Scientist: The target is phosphoribosyl-ATP pyrophosphatase from Methyloceanibacter: MSKNALDRLAATIRERRTEAADKSYTRQLLDDPIKSAKKVGEEGVEVAIAATAQDRNALLQESADLLYHFLVLLESRNIALDEVCEVLEQRMGTSGLARDKGPAG

The starting nanobody, numbered sequentially rather than by an antibody scheme, is: EVQLVESGGGLVQAGGSLRLSCAASGFILSRYIMGWYRQAPGKQRVVVASITDGGTTNYPDSVKGRFTISRDNAKNTVYLQMNSLKPEDTAVYYCAKLSPLNFLPTHWGQGTQVTVSS

This is the structural model for those sequences.
């Protein structure tokens, strides 16, 4: 539930796959995975610029753009957001500090 | 800071032409979807041109064939060439940076007045 907006965005992007290419920017990106990958890189740079040299609203706007392009890239390569989330869940369930927990506590 | 500064507006006779410019700062214009809007007195602000980062343009029927949006990425500037101007084109014209999700403006310039006399 904390990811509800991202889930809805992913669904919206998938639905746009059926829109006419001459009328849908999202469809054009979906048809061009290389461009979609470039957009993710570009937005990552814009987020870094906003975080270091601009204000809070700029960072919010660029972060929203990055998340949009990231989800478009995933869809263009037929990767569901849930697959990425599963990778993250596996990582969160494993602590690099587990071996430092001594038996005597 | 994101800034958009329009210029090139003025008074022109019907049938004439104007070229509006919008200088962008605080972001790399070539990475974004840009648009031109206009607002006539007492009316809502409406889109008259858009251009994607890939160069795809769109126009409403009221200006199609007469208005052309373009950009010069080296100058970080977007343009609106307006030909065959009519009195109904009289408005304040605004440059805008658009969201890729819904093509709605996230940032506006201050606007430039265009007045077309009959």

Colleague: All structures and outcomes here are computed predictions, plausible but unconfirmed by measurement.

Scientist: Does I33H/D53E make this binder stickier to the target?

Colleague: No, it is predicted to be less sticky. In CDR1, H33 rests against target Y25 as isoleucine does. In CDR2, D53 packs against and hydrogen-bonds to that tyrosine and forms salt bridges with target K35 and K39. E53 keeps only the K35 bridge, and binder T52 also loses Y25. The charge is unchanged, so glutamate may simply be too long.

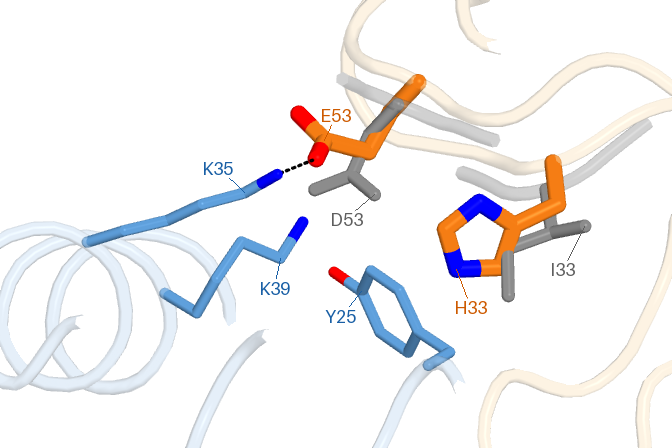
D53E and I33H near target Y25, K35 and K39, with old side chains gray, new ones orange and target residues blue. Only one of the repeated predictions is pictured each time, with dashes for its possible hydrogen bonds; the discussion ignores those that don't recur across predictions.

Scientist: Can you check whether I28V/G54K gives the target a stronger partner than the starting design?

Colleague: It gives a weaker one, as modelled. Before and after, binder position 28 only grazes target E46, and position 54 target K35. Elsewhere, binder P100 loses its packing against target D65. Placing one lysine near another may be unfavorable, but the contacts offer no clear explanation.

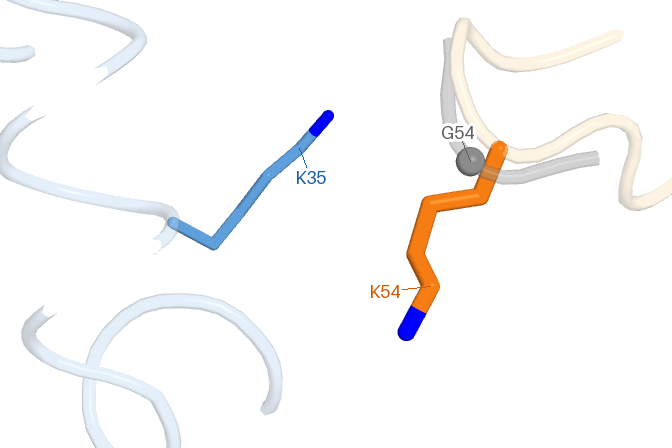
G54K beside target K35.

Scientist: Does the D53Q/P100L variant still hold onto the target as well as before?

Colleague: No, its predicted hold is far weaker. In the starting design, P100 in CDR3 nestles against target Y25, D65 and Y68. The variant cannot be placed reliably, so its contacts are unknown. Losing D53's charge, proline's compact ring or both could be responsible.

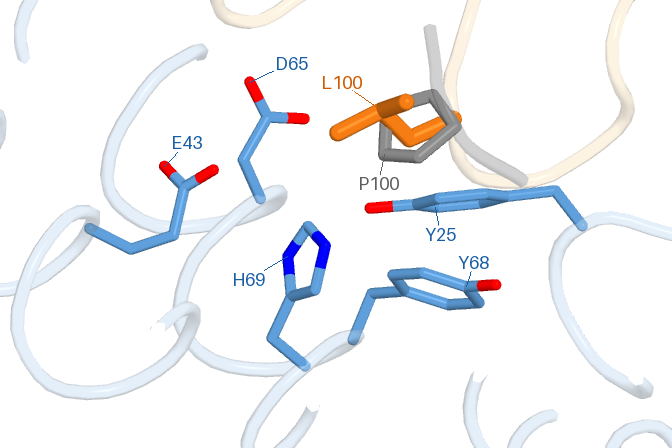
P100L among target Y25, D65, Y68 and H69.

Scientist: True or false: relative to the starting design, Y32N/T52P would favor binding.

Colleague: False; it is expected to disfavor binding. Y32 in CDR1 lies against target E46 and E62 and hydrogen-bonds to the latter, whereas N32 makes no lasting contact. Binder position 52 meets target Y25 either way. Asparagine may be too short to reach the two glutamates.

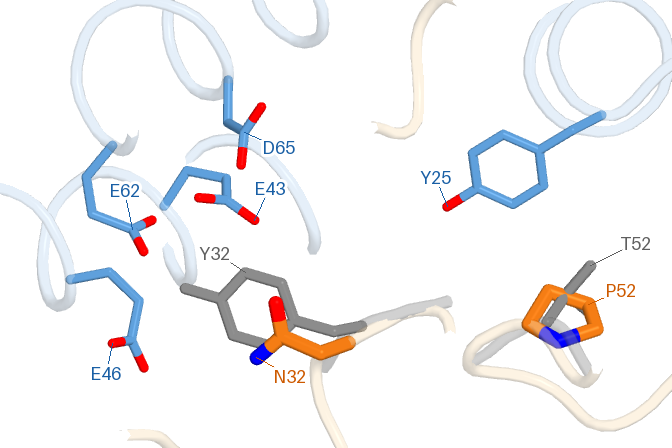
Y32N and T52P with target Y25, E46 and E62.

Scientist: Does D53Q/F103D make this a better binder?

Colleague: No, a far worse one is predicted, with no dependable bound arrangement. Binder D53 and F103 both normally touch target Y25. Glutamine removes the charge that pairs with the target's lysines, while aspartate swaps an aromatic CDR3 surface for a small charged group. Either could disrupt this patch.

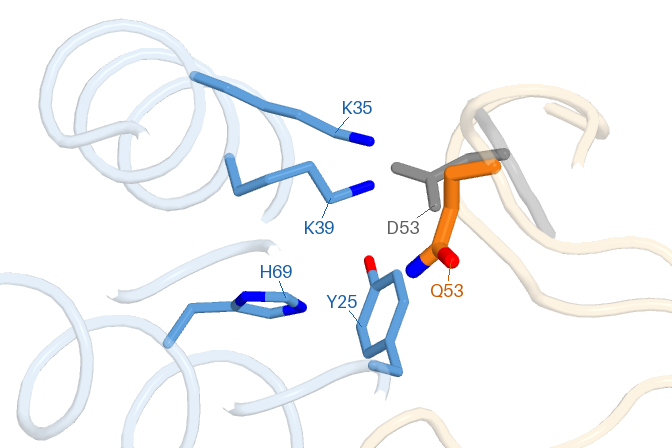
D53Q near target Y25, K35 and K39, with the variant overlaid on the earlier design's pose.

Scientist: Does Y32H/S99E make the nanobody stickier?

Colleague: Yes, stickier in the prediction, and it becomes the current lead. H32 retains tyrosine's packing against target E46 and its hydrogen bond to E62. In CDR3, S99 has no stable contact and E99 only brushes target D65, but binder L101 gains packing and N102 a hydrogen bond with target R16. The benefit may be indirect, and neither mutation can be credited alone.

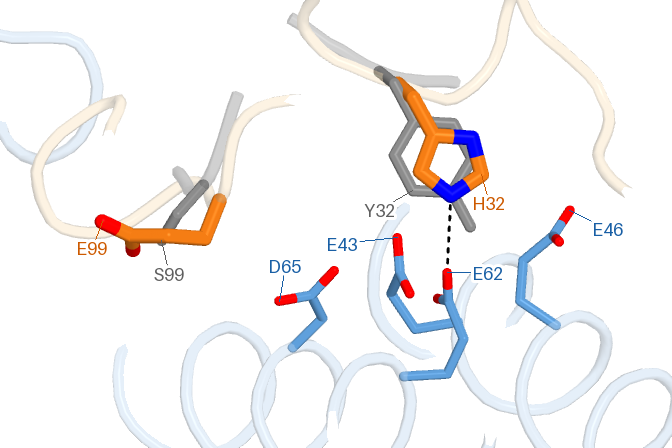
Y32H and S99E with target E46, E62 and D65.

Scientist: Does G26N/R31N give the target a stronger partner than the current lead?

Colleague: No, the modelled partner is about equivalent, so the lead stays. In CDR1, N26 keeps a backbone hydrogen bond to target Q54 and adds packing. N31 trades arginine's salt bridge with target E46 for a hydrogen bond and packing. Binder I28 and H32 gain contacts too, so a busier interface need not be a better one.

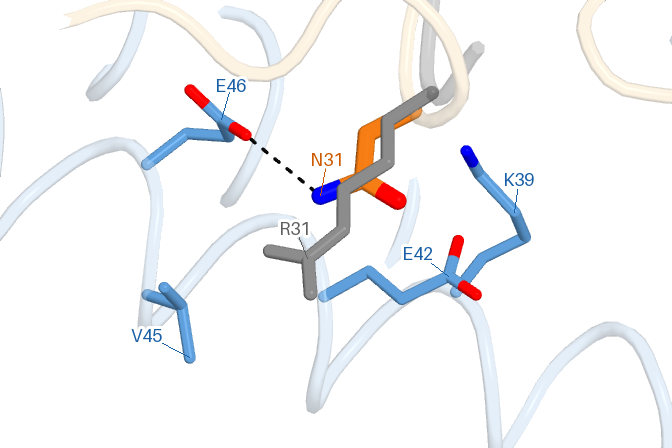
R31N with target K39, E42, V45 and E46.

Scientist: Does the G54D/H107F variant hold on as well as the current lead?

Colleague: Yes, and it is predicted to hold even better, so both mutations carry forward. Where glycine hardly reaches target K35, D54 packs against it and forms a salt bridge. In CDR3, F107 extends histidine's contact with target Q61 to N57 and A58. Binder I28 also engages target E46 and I49, while binder G26 loses its bond to target Q54. Charge pairing and broader packing may both help.

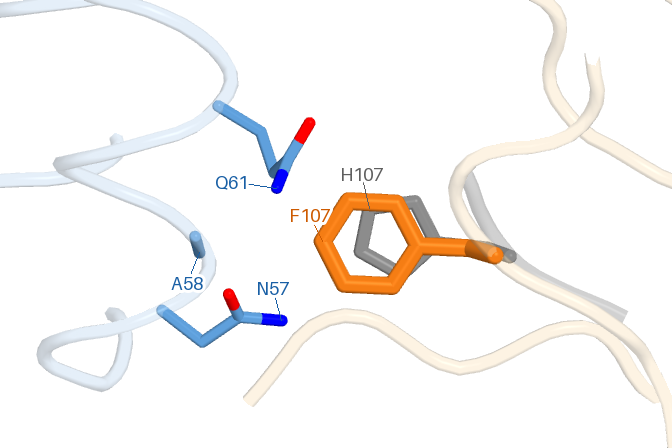
H107F beside target N57, A58 and Q61.

Scientist: True or false: G55D/T106V would favor binding.

Colleague: False; computed binding is essentially unaffected, and neither mutation is kept. Position 55 in CDR2 has no persistent contact either way. In CDR3, valine sits against target Q61 like the similarly shaped threonine, suggesting that the hydroxyl matters little.

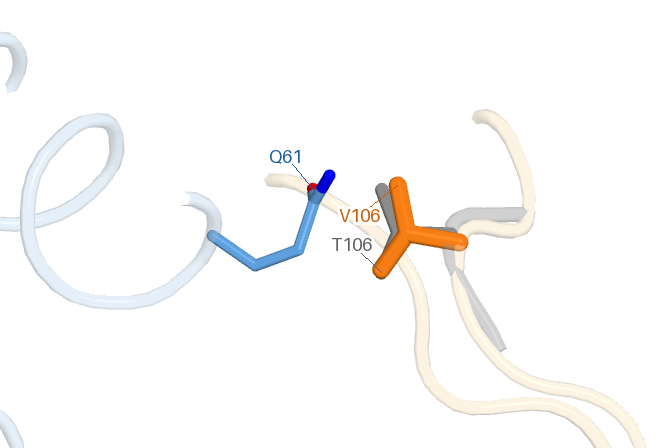
T106V beside target Q61.

Scientist: Does D53P/F103W make a better binder?

Colleague: No, a much worse one, by prediction. W103 preserves the packing against target Y25, but P53 only skims target Y25 and K39, without aspartate's hydrogen bond or salt bridge. Binder H32 also loses packing against target E62. The missing carboxylate is a plausible cause, though tryptophan's bulk may contribute.

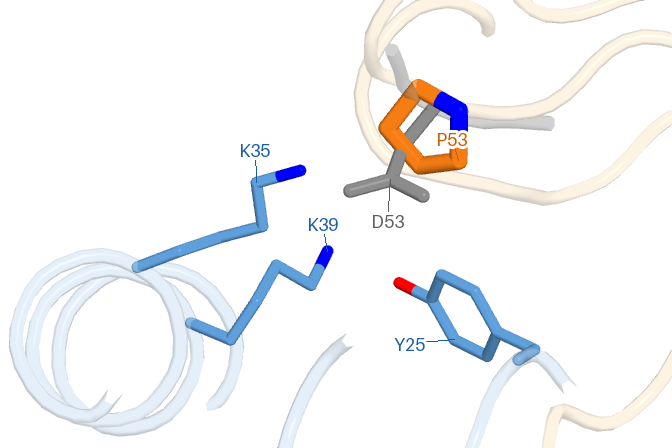
D53P with target Y25, K35 and K39.

Scientist: Is the binder stickier with R31S/D53P?

Colleague: No, it is modelled as far less sticky. S31 keeps the backbone bond to target K39, but loses packing against E42 and replaces the E46 salt bridge with a hydrogen bond. P53 again gives up aspartate's polar contacts. Two large setbacks sharing D53P point toward that mutation without isolating it.

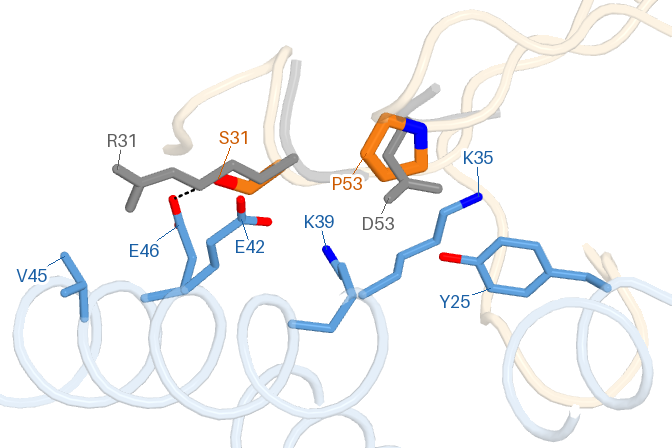
R31S and D53P with target Y25, K39, E42 and E46.

Scientist: Can you check whether P100I/L101Y gives the target a stronger partner?

Colleague: A far weaker one is predicted. In the current lead, P100 fits against target Y25, D65 and Y68, while L101 touches target L9 and Y68 and makes a backbone hydrogen bond to R16. The variant has no trustworthy placement. Perhaps the larger side chains do not fit, or the loop needs proline's rigidity.

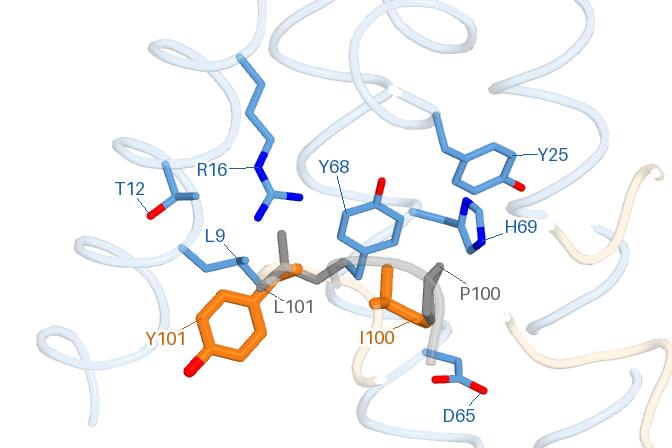
P100I and L101Y among target L9, R16, Y25, D65 and Y68.

Scientist: Does D54W/F107D hold on as well as before?

Colleague: No, it is expected to hold less well. W54 spreads over target Y25, Q28, L29 and K35 and hydrogen-bonds to Q28, but gives up the salt bridge. D107 loses phenylalanine's packing and merely brushes target N57. Binder I28 and H32 lose contacts too, although G26 regains its backbone bond. The losses apparently outweigh the gains.

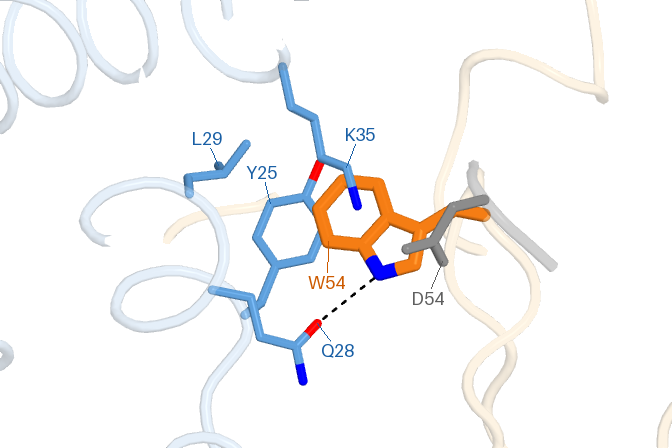
D54W with target Y25, Q28, L29 and K35.

Scientist: True or false: relative to the current lead, G26A/D53S would favor binding.

Colleague: False; the prediction is that it disfavors binding. A26 gains a backbone bond to target Q54, but binder I28 loses target E46 and I49. Unlike aspartate, S53 scarcely meets target Y25 and K39, probably because serine is short and uncharged.

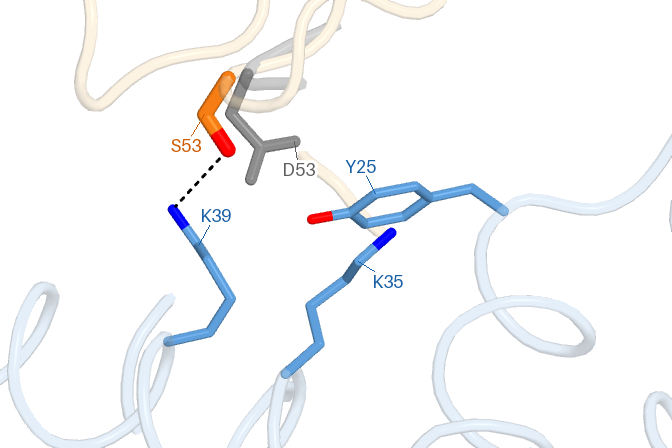
D53S with target Y25, K35 and K39.

Scientist: Does R31N/P105V make this a better binder?

Colleague: Yes, it is predicted to, and it becomes the current lead. N31 keeps the backbone bond to target K39 and packing against E42 and E46, with a hydrogen bond replacing the E46 salt bridge. Position 105 in CDR3 has no steady contact before or after, so the contacts do not explain the gain. R31N with G26N makes little difference, hinting at a role for valine, but that comparison involves an earlier lead.

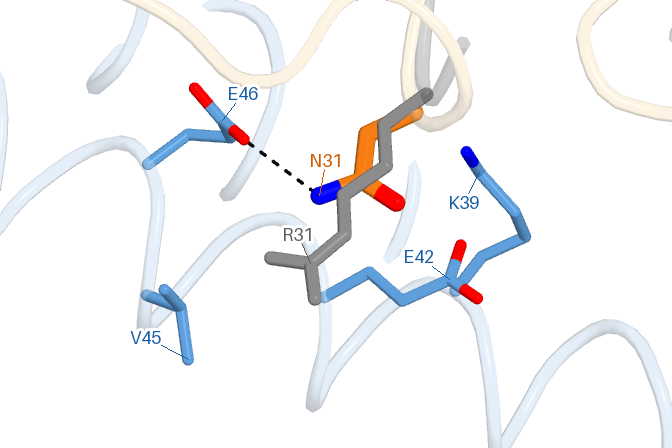
R31N beside target K39, E42, V45 and E46.

Scientist: Does G26T/N31Q make it stickier?

Colleague: No, less sticky, as computed. T26 adds hydrogen bonds and packing with target Q54, and binder K97 gains a salt bridge to target D65. However, Q31 loses target E46, and binder H32 lets go of target E62. Glutamine's extra length may misplace the amide and unsettle its neighbor.

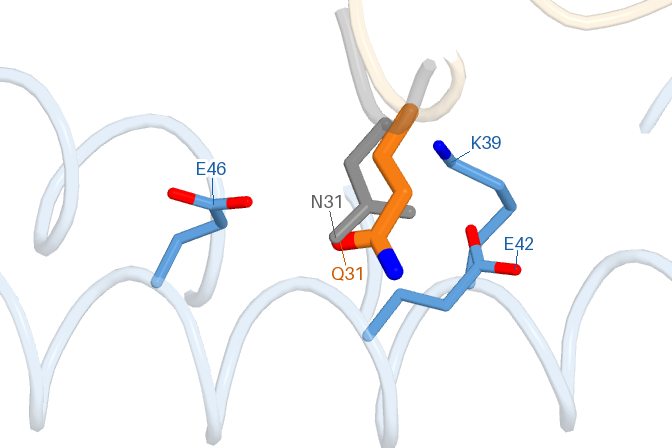
N31Q with target K39, E42 and E46.

Scientist: Would D53P/P100R give the target a stronger partner?

Colleague: No, a far weaker one is expected, and its position on the target is uncertain. P53 removes the carboxylate that engages target Y25 and K39. R100 puts a long, charged chain where proline fits against target Y25, D65, Y68 and H69, possibly crowding that site.

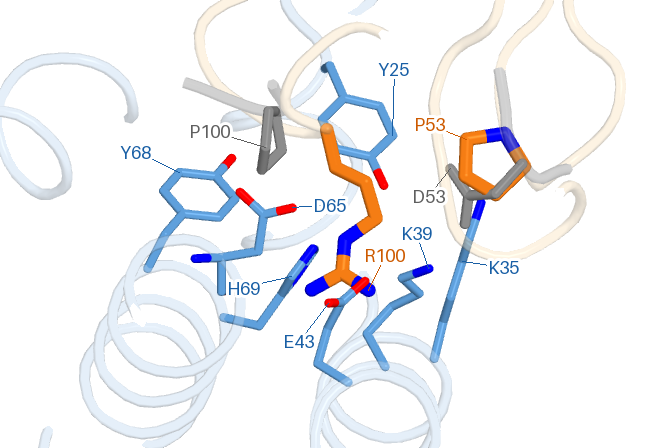
P100R and D53P near target Y25, K39, D65 and Y68, with the variant overlaid on the earlier design's pose.

Scientist: Does the D53Q/P100Q variant keep its hold on the target?

Colleague: No, the modelled hold is much poorer, with no reliable structure from which to read new contacts. Glutamine can form hydrogen bonds, but presumably replaces neither D53's charge beside target K39 nor P100's ring against the target's tyrosines.

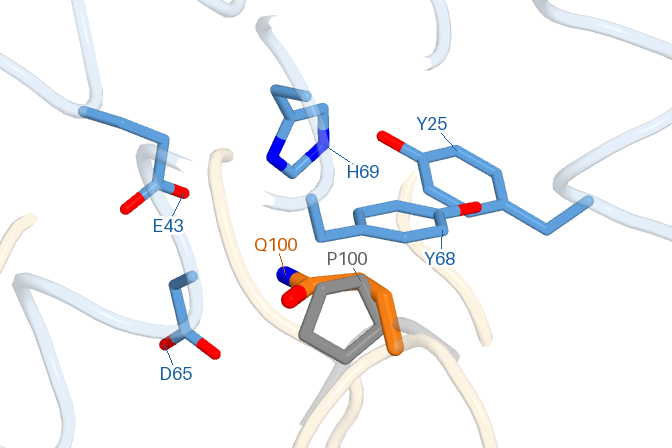
P100Q among target Y25, D65, Y68 and H69.

Scientist: True or false: K97N/N102Q would favor binding.

Colleague: False; it is predicted to disfavor binding strongly. In the current lead's CDR3, K97 forms a salt bridge with target E62 and N102 hydrogen-bonds to target R16. No convincing complex emerges for the variant. The lost charge, the longer amide side chain or both may account for that.

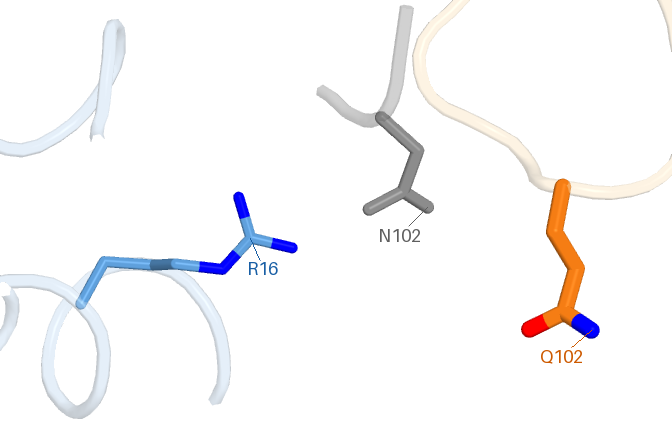
N102Q near target R16, with the variant overlaid on the earlier design's pose.

Scientist: Which design is best overall?

Colleague: The one carrying R31N/Y32H/G54D/S99E/P105V/H107F. Its predicted binding is far better than the starting design's, and its interface is modelled with confidence. Its sequence is: EVQLVESGGGLVQAGGSLRLSCAASGFILSNHIMGWYRQAPGKQRVVVASITDDGTTNYPDSVKGRFTISRDNAKNTVYLQMNSLKPEDTAVYYCAKLEPLNFLVTFWGQGTQVTVSS

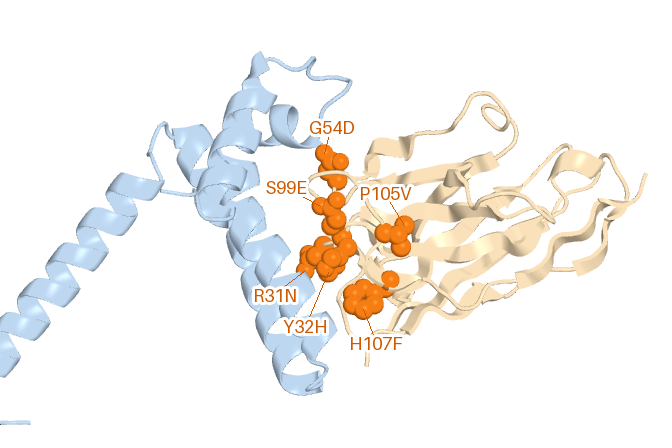
The final complex, with the target pale blue, the binder pale orange and side chains that differ from the start as orange spheres.

Scientist: What does this target want from a binder?

Colleague: The mutations come in pairs, so individual preferences are inferences. The predictions favor surrounding target Y25 with binder I33, T52, D53, P100 and F103, and meeting target K39 and K35 with short acidic side chains, D53 and D54. At the target's acidic patch of E42, E46 and E62, they favor hydrogen-bonding residues of suitable reach, N31 and H32, supported by nonpolar I28 and positive K97. In CDR3, they also favor L101 and N102 against target R16, and aromatic F107 against target A58 and Q61. Binder E99 and V105 belong to improved designs, but have no clear contact role.

The predictions argue against replacing D53 or P100, since every variant doing so fares worse, often greatly. They also caution against trading the aromatic rings at binder positions 103 and 107 for aspartate, changing K97 and N102 together, or gaining contacts with target Q54 at the expense of those with target E46 and E62.